# Nanobody variants against a Pseudomonas DUF3077 domain-containing protein

Target, a DUF3077 domain-containing protein from Pseudomonas: MKLTIGAADLESDVLLREALTAYRTYKEADESGVPLEEVRKLGLLFESLIQGVIDSHFLVAGLPPSTIH

Starting nanobody, numbered sequentially: DVQLVESGGGLVQAGGSLRLSCAASGFTGDSRSSYWGRQAPGKGREWVSGIRSFSGRTAYASSVKGRFTISRDNAKNTLYLQMNNLKPEDTALYYCAKFVMFEDPGGIPSLVKYWGQGTQVTVSS

Predicted complex (target, then binder):
């Protein structure tokens, strides 16, 4: 079973665009041999942003906030 | 072919333990977040526990914190839920879910939620 965010959501969703920008920045750094410390920072930034998108678009009523322990 | 298959459910007495497994296969995108949810009879779905793919950071619903432990084995593409000190109120259909990001050749990204059919956990008093 699956649920997908479509192309129209991408164009109108500022959070999703920010997350995808962070994703590309992370992937480019990972592929170009940037120091591992920087790659980790970029990966954590992307993870935080994409979790915000997940929380806003896919989690249903009754789900917890995305706050980390 | 994308699949999430839960197993390990069953009937157990209060105070007992179960370990649930969620085997993932056929995924071609980057997994971003995984979680266990449950649905008790006559109730809505409840998020139980989650794990973030990059950091491995975990989180728990207050009702299960200290009793349940989420973990994963990336080599086996398997998510686990160790459930200890089970209570009758933990009776539910338990399902795993996975969020995956992928891009088509044209660079259009997608964020997709997959979930399995679930495995039944029944805790008798």
């Amino acid at each position: 079973m699956k649920l997908t965010i479509g192309a129209a959501d991408l164009e109108s969703d500022v959070l999703l665009r920010e997350a995808l920008t962070a994703y590309r920045t992370y992937k480019e750094a990972d592929e170009s041999g940037v120091p591992l410390e920087e790659v980790r920072k970029l990966g954590l930034l992307f993870e935080s942003l994409i979790q915000g998108v997940i929380d806003s678009h896919f989690l249903v009523a009754g789900l917890p906030p995305s706050t980390i322990h | 072919d994308v699949q999430l298959v839960e197993s390990g459910g069953g009937l157990v007495q209060a105070g007992g333990s179960l370990r649930l497994s969620c085997a993932a296969s056929g995924f071609t995108g980057d997994s971003r977040s995984s979680y266990w949810g449950r649905q008790a009879p006559g109730k809505g779905r409840e998020w139980v526990s989650g794990i973030r793919s990059f950091s491995g950071r975990t989180a728990y619903a207050s009702s299960v914190k200290g009793r349940f432990t989420i973990s994963r084995d990336n080599a086996k593409n398997t998510l686990y839920l160790q459930m200890n000190n089970l209570k009758p109120e933990d009776t539910a259909l338990y399902y795993c879910a996975k969020f995956v990001m992928f891009e088509d050749p044209g660079g259009i990204p997608s964020l997709v939620k997959y979930w399995g059919q679930g495995t039944q956990v029944t805790v008798s008093s």

All structures here are models, and the effects on binding are estimates that no experiment has tested.

## F54Y, S55I and V112Y

In the binder's CDR2, F54 lies against target Y26, G43, L44 and E47, and S55 hydrogen-bonds to that glutamate. In CDR3, V112 touches target K2 and T4. What happens when all three grow, through F54Y, S55I and V112Y?

Predicted binding is weaker, so the starting sequence remains the working design. No reliable pose emerges. Isoleucine cannot make serine's side-chain hydrogen bond, but any of the edits could be responsible.

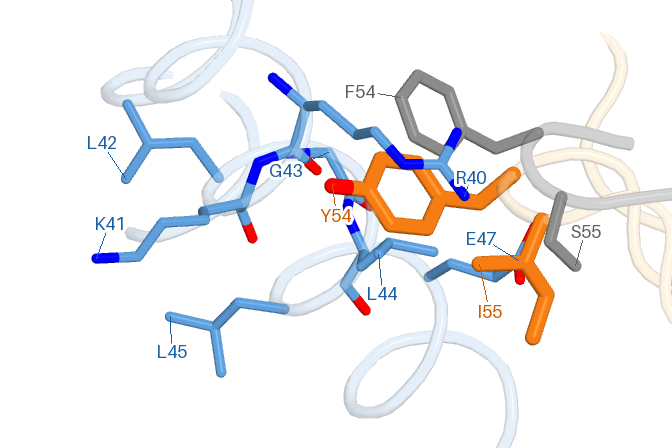
F54Y and S55I are laid onto the earlier pose near target G43, L44 and E47, with old side chains gray, new ones orange and target residues blue. These views use one predicted model apiece and draw its polar contacts as dashes; a bond that most other predictions lack is treated as absent in the text.

## M101I

M101 in CDR3 rests on a hydrophobic patch formed by target L20, Y23, F46 and I50. How does the shorter, branched side chain of M101I fare?

It ties with the working design by the score and is not kept. Isoleucine loses target I50 but reaches the rest of the patch, which appears to be enough.

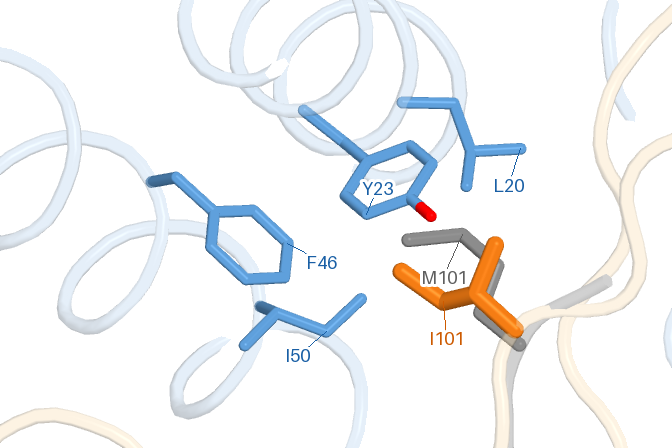
M101I is shown among target L20, Y23, F46 and I50.

## G107Y, P109M and Y114D

Along CDR3, the G107 backbone hydrogen-bonds to target R24, P109 touches target L20, and Y114 leans on target K2. What follows from G107Y, P109M and Y114D?

The predicted effect is neutral, and the working design stands. In a shifted pose, Y107 meets target T4 and I5, M109 pairs backbones with target I5, and D114 has no consistent partner. These gains may offset the losses, which include binder E103's salt bridge to target R24.

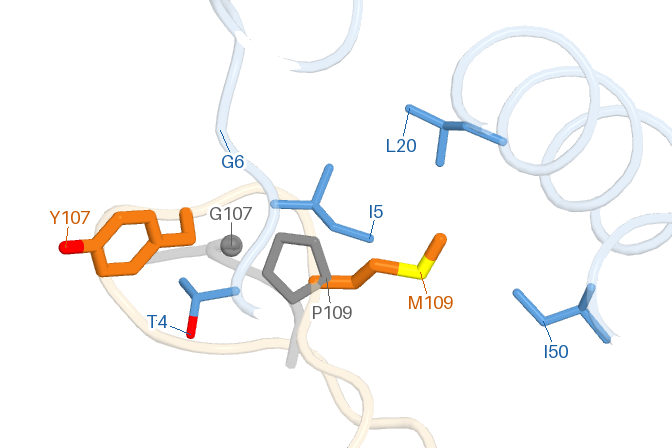
P109M and G107Y appear near target T4, I5 and L20, with the old binder laid onto the new pose.

## F54A, R57L and F99G

Binder F54 occupies the site around target Y26 and G43, R57 in CDR2 touches target I68, and F99 in CDR3 covers target I54 and F58. How does the complex respond to F54A, R57L and F99G?

The edits are predicted to destabilize it greatly and are dropped. The binder cannot be placed with confidence. Removing two aromatic rings probably sacrifices hydrophobic burial, though no edit is isolated.

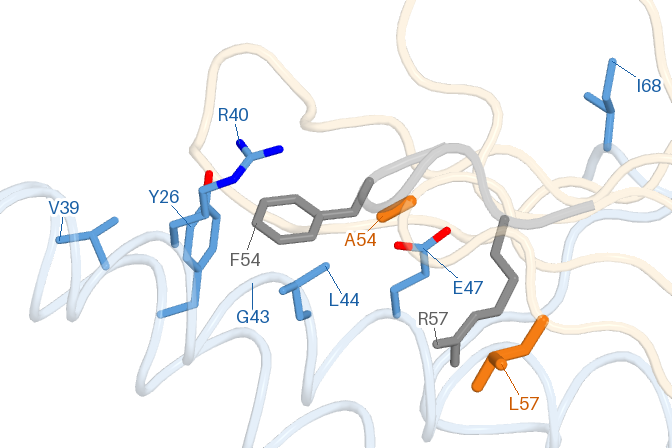
F54A and R57L are shown with target Y26, G43, E47 and I68.

## F54I, P109L and Y114E

Binder F54 contacts target Y26, G43, L44 and E47, while P109 meets target L20 and Y114 meets target K2. Where do F54I, P109L and Y114E leave the design?

Predicted binding is about the same, so nothing is carried forward. The pose shifts, yet binder I54 keeps the ring's partners, suggesting that this site does not require an aromatic residue. L109 adds target Y23, and E114 makes no lasting contact.

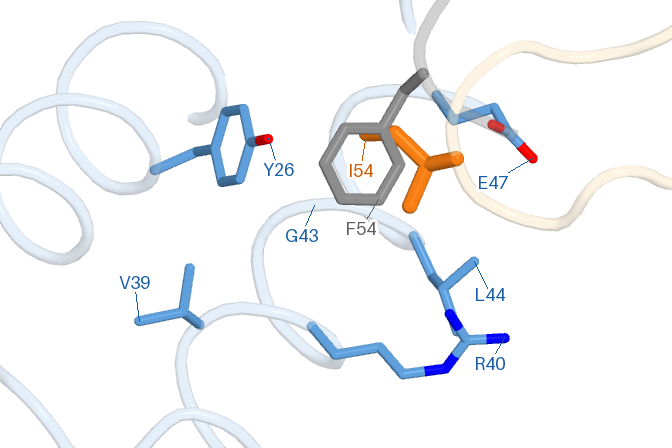
F54I is shown against target Y26, G43, L44 and E47.

## R52Y, V112T and K113W

R52 in CDR2 lies along target E47, Q51 and I68. In CDR3, V112 touches target K2 and T4, and K113 pairs backbones with target L3. What do R52Y, V112T and K113W do?

The variant underperforms in silico and is set aside. Without a dependable pose, the cause is uncertain. Bulky rings may fit poorly where flexible, positive side chains sat.

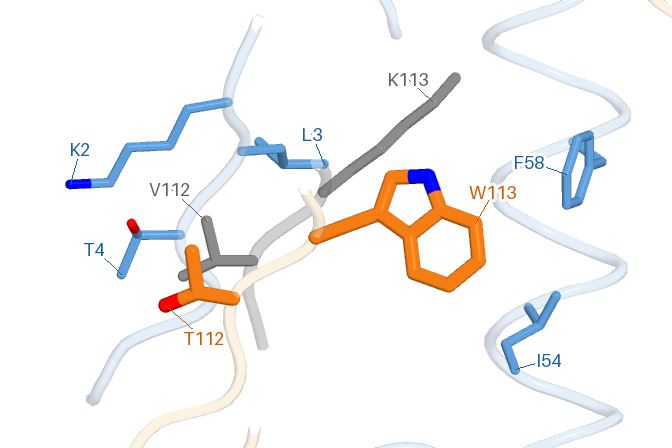
K113W and V112T appear beside target K2, L3, T4 and F58.

## R52D, S55Y and L111V

Binder R52 and S55 both engage target E47. L111 in CDR3 pairs backbones with target I5 and nestles against target I50, V53 and I54. What is the effect of R52D, S55Y and L111V?

The predicted effect is negative, and the working design is unchanged. The pose is unresolved. Aspartate may repel target E47, tyrosine may crowd it, and valine may underfill the leucine's site.

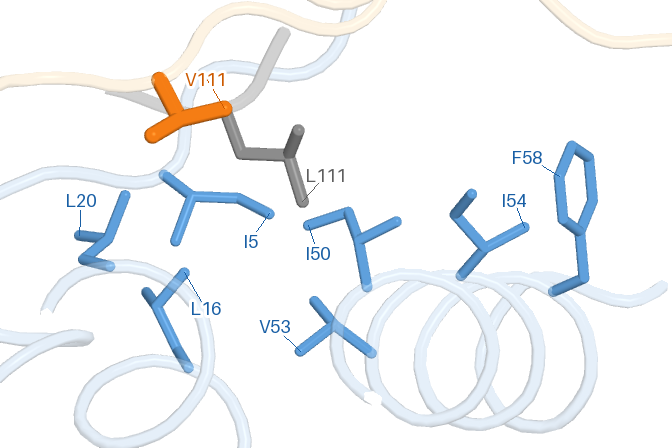
L111V is shown among target I5, I50, V53 and I54.

## R32V, F54I and M101V

R32 in CDR1 lies on target F46 and I50, which binder M101 also touches. Binder F54 sits by target Y26 and E47. How do R32V, F54I and M101V perform together?

Predicted binding is much stronger, and this becomes the working design. V32 keeps the arginine's partners, binder I54 adds target F46, and V101 holds target L20, Y23 and F46. Binder D30 also gains contact with target K27.

Compact hydrophobic side chains now gather around target F46, plausibly avoiding the cost of holding a charge against a nonpolar surface. The credit belongs to the combination, since none of these edits is tested alone.

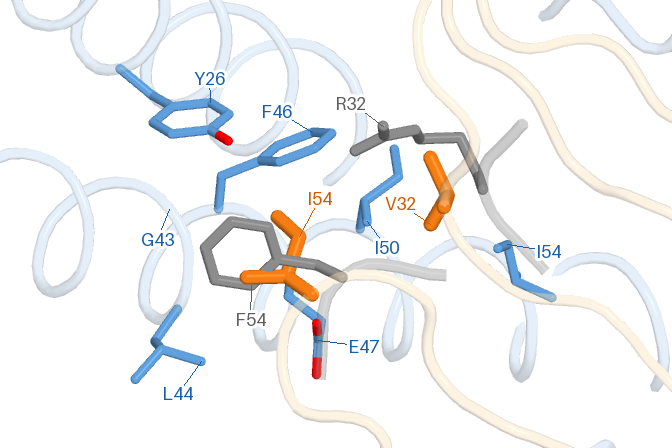
F54I and R32V are shown with target Y26, F46, E47 and I50.

## V32A, V101G and Y114K

Binder V32 covers target F46 and I50, V101 covers target L20, Y23 and F46, and Y114 currently has no regular partner. What comes of V32A, V101G and Y114K?

The variant is far inferior by the score and is discarded. It yields no trustworthy pose. Alanine and glycine are probably too small to cover the hydrophobic patch, and glycine may also loosen CDR3.

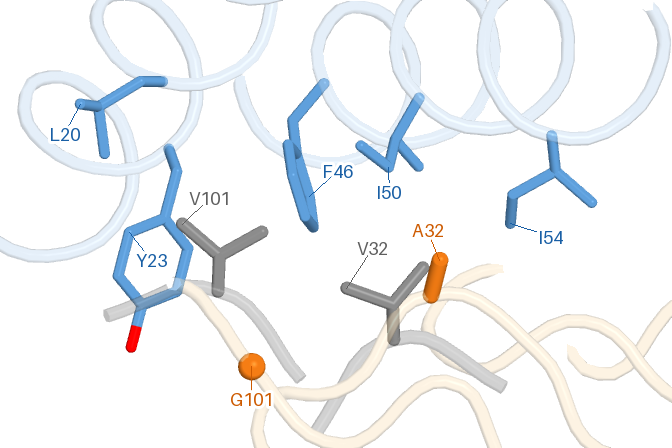
V32A and V101G appear by target L20, Y23, F46 and I50.

## R52N, A59V and P109G

Binder R52 contacts target E47 and Q51, A59 in CDR2 grazes target T67, and P109 rests on target L20, Y23 and R24. How do R52N, A59V and P109G compare?

They perform about equally in silico and are not adopted. N52 retains target E47, while V59 only brushes target S66 and G109 skims target L20. New contacts from binder W47 to target F58, and from F99 to target I5 and H57, may compensate.

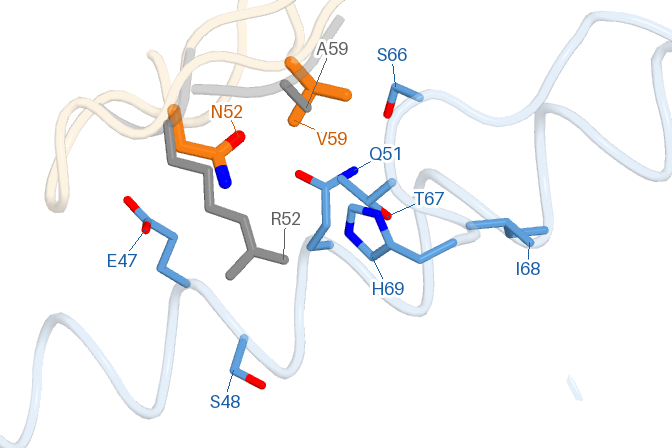
R52N and A59V are shown near target E47, Q51, S66 and T67.

## F102E

F102 in CDR3 makes no consistent contact with the target. What does F102E change?

The edit is predicted to stabilize the complex and joins the working design. E102 forms a salt bridge with target K2. The likely benefit is that an unengaged hydrophobic ring gives way to a charge with a complementary partner.

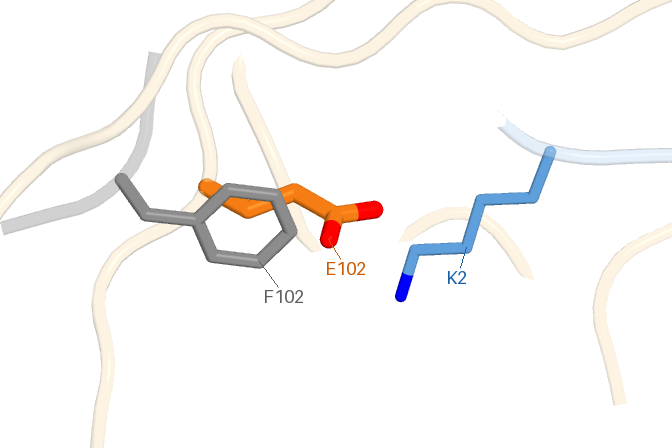
F102E is shown with target K2.

## V101I, P109L and L111F

Binder V101 touches target L20, Y23 and F46, P109 touches target L20, Y23 and R24, and L111 touches target I5 and I50. What results from enlarging them with V101I, P109L and L111F?

This variant outperforms the working design in silico and replaces it. F111 keeps the backbone bond to target I5 and extends to target L16, V53 and I54. L109 retains proline's partners, I101 loses target L20, and binder K113 gains a hydrogen bond to target H57. Fuller packing by the ring is a plausible cause, although its share is not isolated.

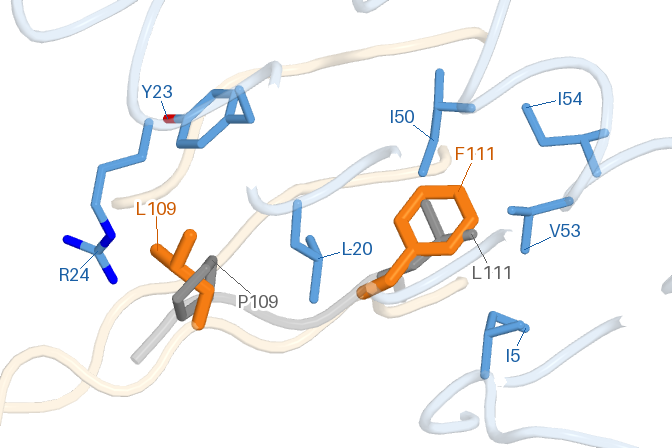
L111F and P109L appear among target I5, L20, Y23, I50 and V53.

## S33D, S53T and I54V

S33 in CDR1 grazes target Q51 and I54, and S53 in CDR2 grazes target E47. The binder's own I54 sits against target Y26, G43, F46 and E47. How do S33D, S53T and I54V fare?

The predicted effect is strongly negative, and the edits are rejected. D33 presses on target I54, T53 stays peripheral, and V54 no longer reaches target F46. A carboxylate against a hydrophobic residue, together with thinner packing, could explain the drop.

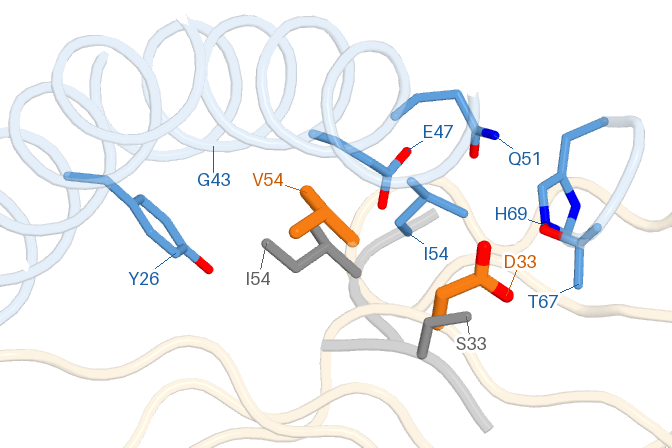
I54V and S33D are shown with target Y26, E47, Q51 and I54.

## K113A

Binder K113 pairs backbones with target L3, lies along target I5 and H57, and hydrogen-bonds to the histidine. What happens with K113A?

Predicted binding is weaker, so lysine stays. Alanine preserves the backbone pairing but loses the other contacts, and binder F99 also loses target H57. New backbone bonds from CDR3 to target G6 and A8 apparently do not make up for the missing side chain.

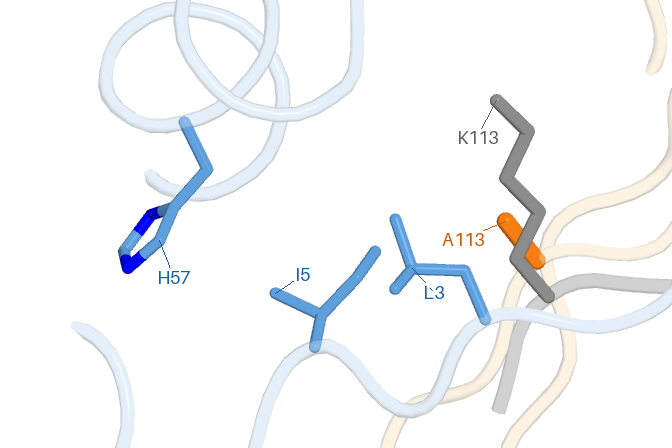
K113A is shown beside target L3, I5 and H57.

## Y114D

Binder Y114 lies against target K2. How does Y114D, which puts an acid in place of the ring, perform alone?

It underperforms by a wide margin in silico, and tyrosine is retained. The pose shifts and D114 only brushes target M1, while target K2 forms a salt bridge with binder E102. Binder V32 loses target F46, and Y35 loses target F58.

The ring may help set this design's orientation. Acids at this position appear in earlier neutral combinations, so the penalty seems to depend on the surrounding sequence.

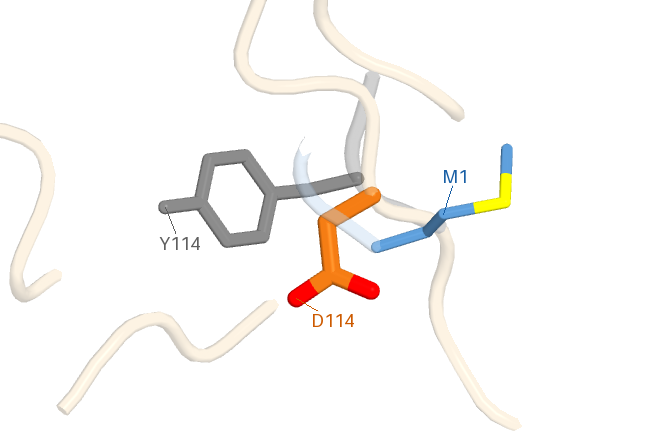
Y114D appears near target M1, with the old binder laid onto the new pose.

## Y35R, R52F and F99N

Y35 in CDR1 touches target F58, binder R52 touches target E47 and Q51, and binder F99 spans target I5, I54, H57 and F58. What do Y35R, R52F and F99N bring?

Predicted binding is much weaker, and the working design holds. F52 keeps the arginine's partners, but R35 disengages and N99 only skims target I5 and I54. Binder K113 also loses target H57. Polar replacements probably leave the hydrophobic surface around target F58 poorly covered.

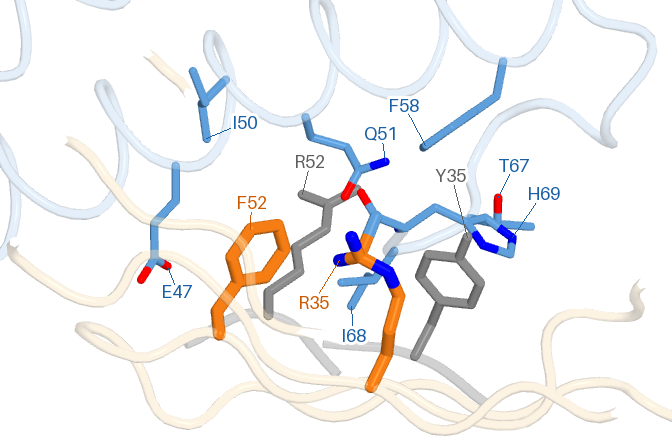
R52F and Y35R are shown with target E47, Q51 and F58.

## What the predictions favor

The best design carries R32V, F54I, M101I (by way of valine), F102E, P109L and L111F, and is far superior to the start by the score.

Its sequence: DVQLVESGGGLVQAGGSLRLSCAASGFTGDSVSSYWGRQAPGKGREWVSGIRSISGRTAYASSVKGRFTISRDNAKNTLYLQMNNLKPEDTALYYCAKFVIEEDPGGILSFVKYWGQGTQVTVSS

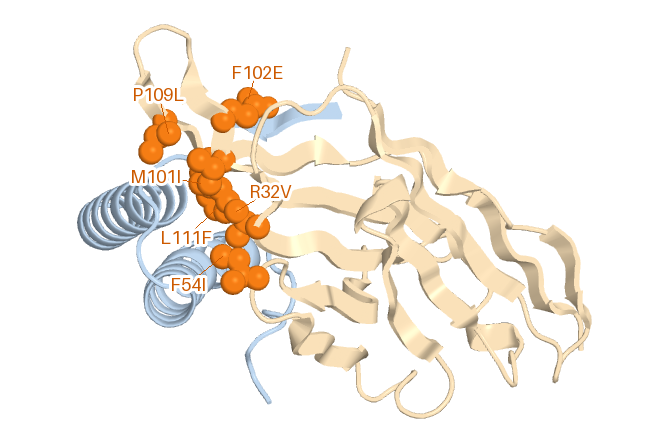
The whole complex shows the target in pale blue and the binder in pale orange, with side chains that differ from the start as orange spheres.

The predictions favor hydrophobic coverage of the target's helices. Branched side chains at binder positions 32, 54 and 101 surround target F46, and L109 lies over target L20 and Y23. Rings at 35 and 99 cover target F58, while F111 reaches among target I5, L16 and V53.

Polar contacts complete the modeled interface. The backbones of binder 111, 113 and 115 pair with target I5, L3 and M1. Binder S55 bonds to target E47, and D30 to target Y23 and K27. Single edits support lysine at 113, tyrosine at 114 in this background, and glutamate at 102, although its salt bridge is not a steady feature of the best design.

The predictions disfavor combinations that cut binder 32, 54, 99 or 101 down to alanine or glycine, put bulk at 55, or place charged and polar side chains at 33, 35 and 99, near target I54 and F58. Because those edits come in groups, the caution is firmer for each combination than for any one position.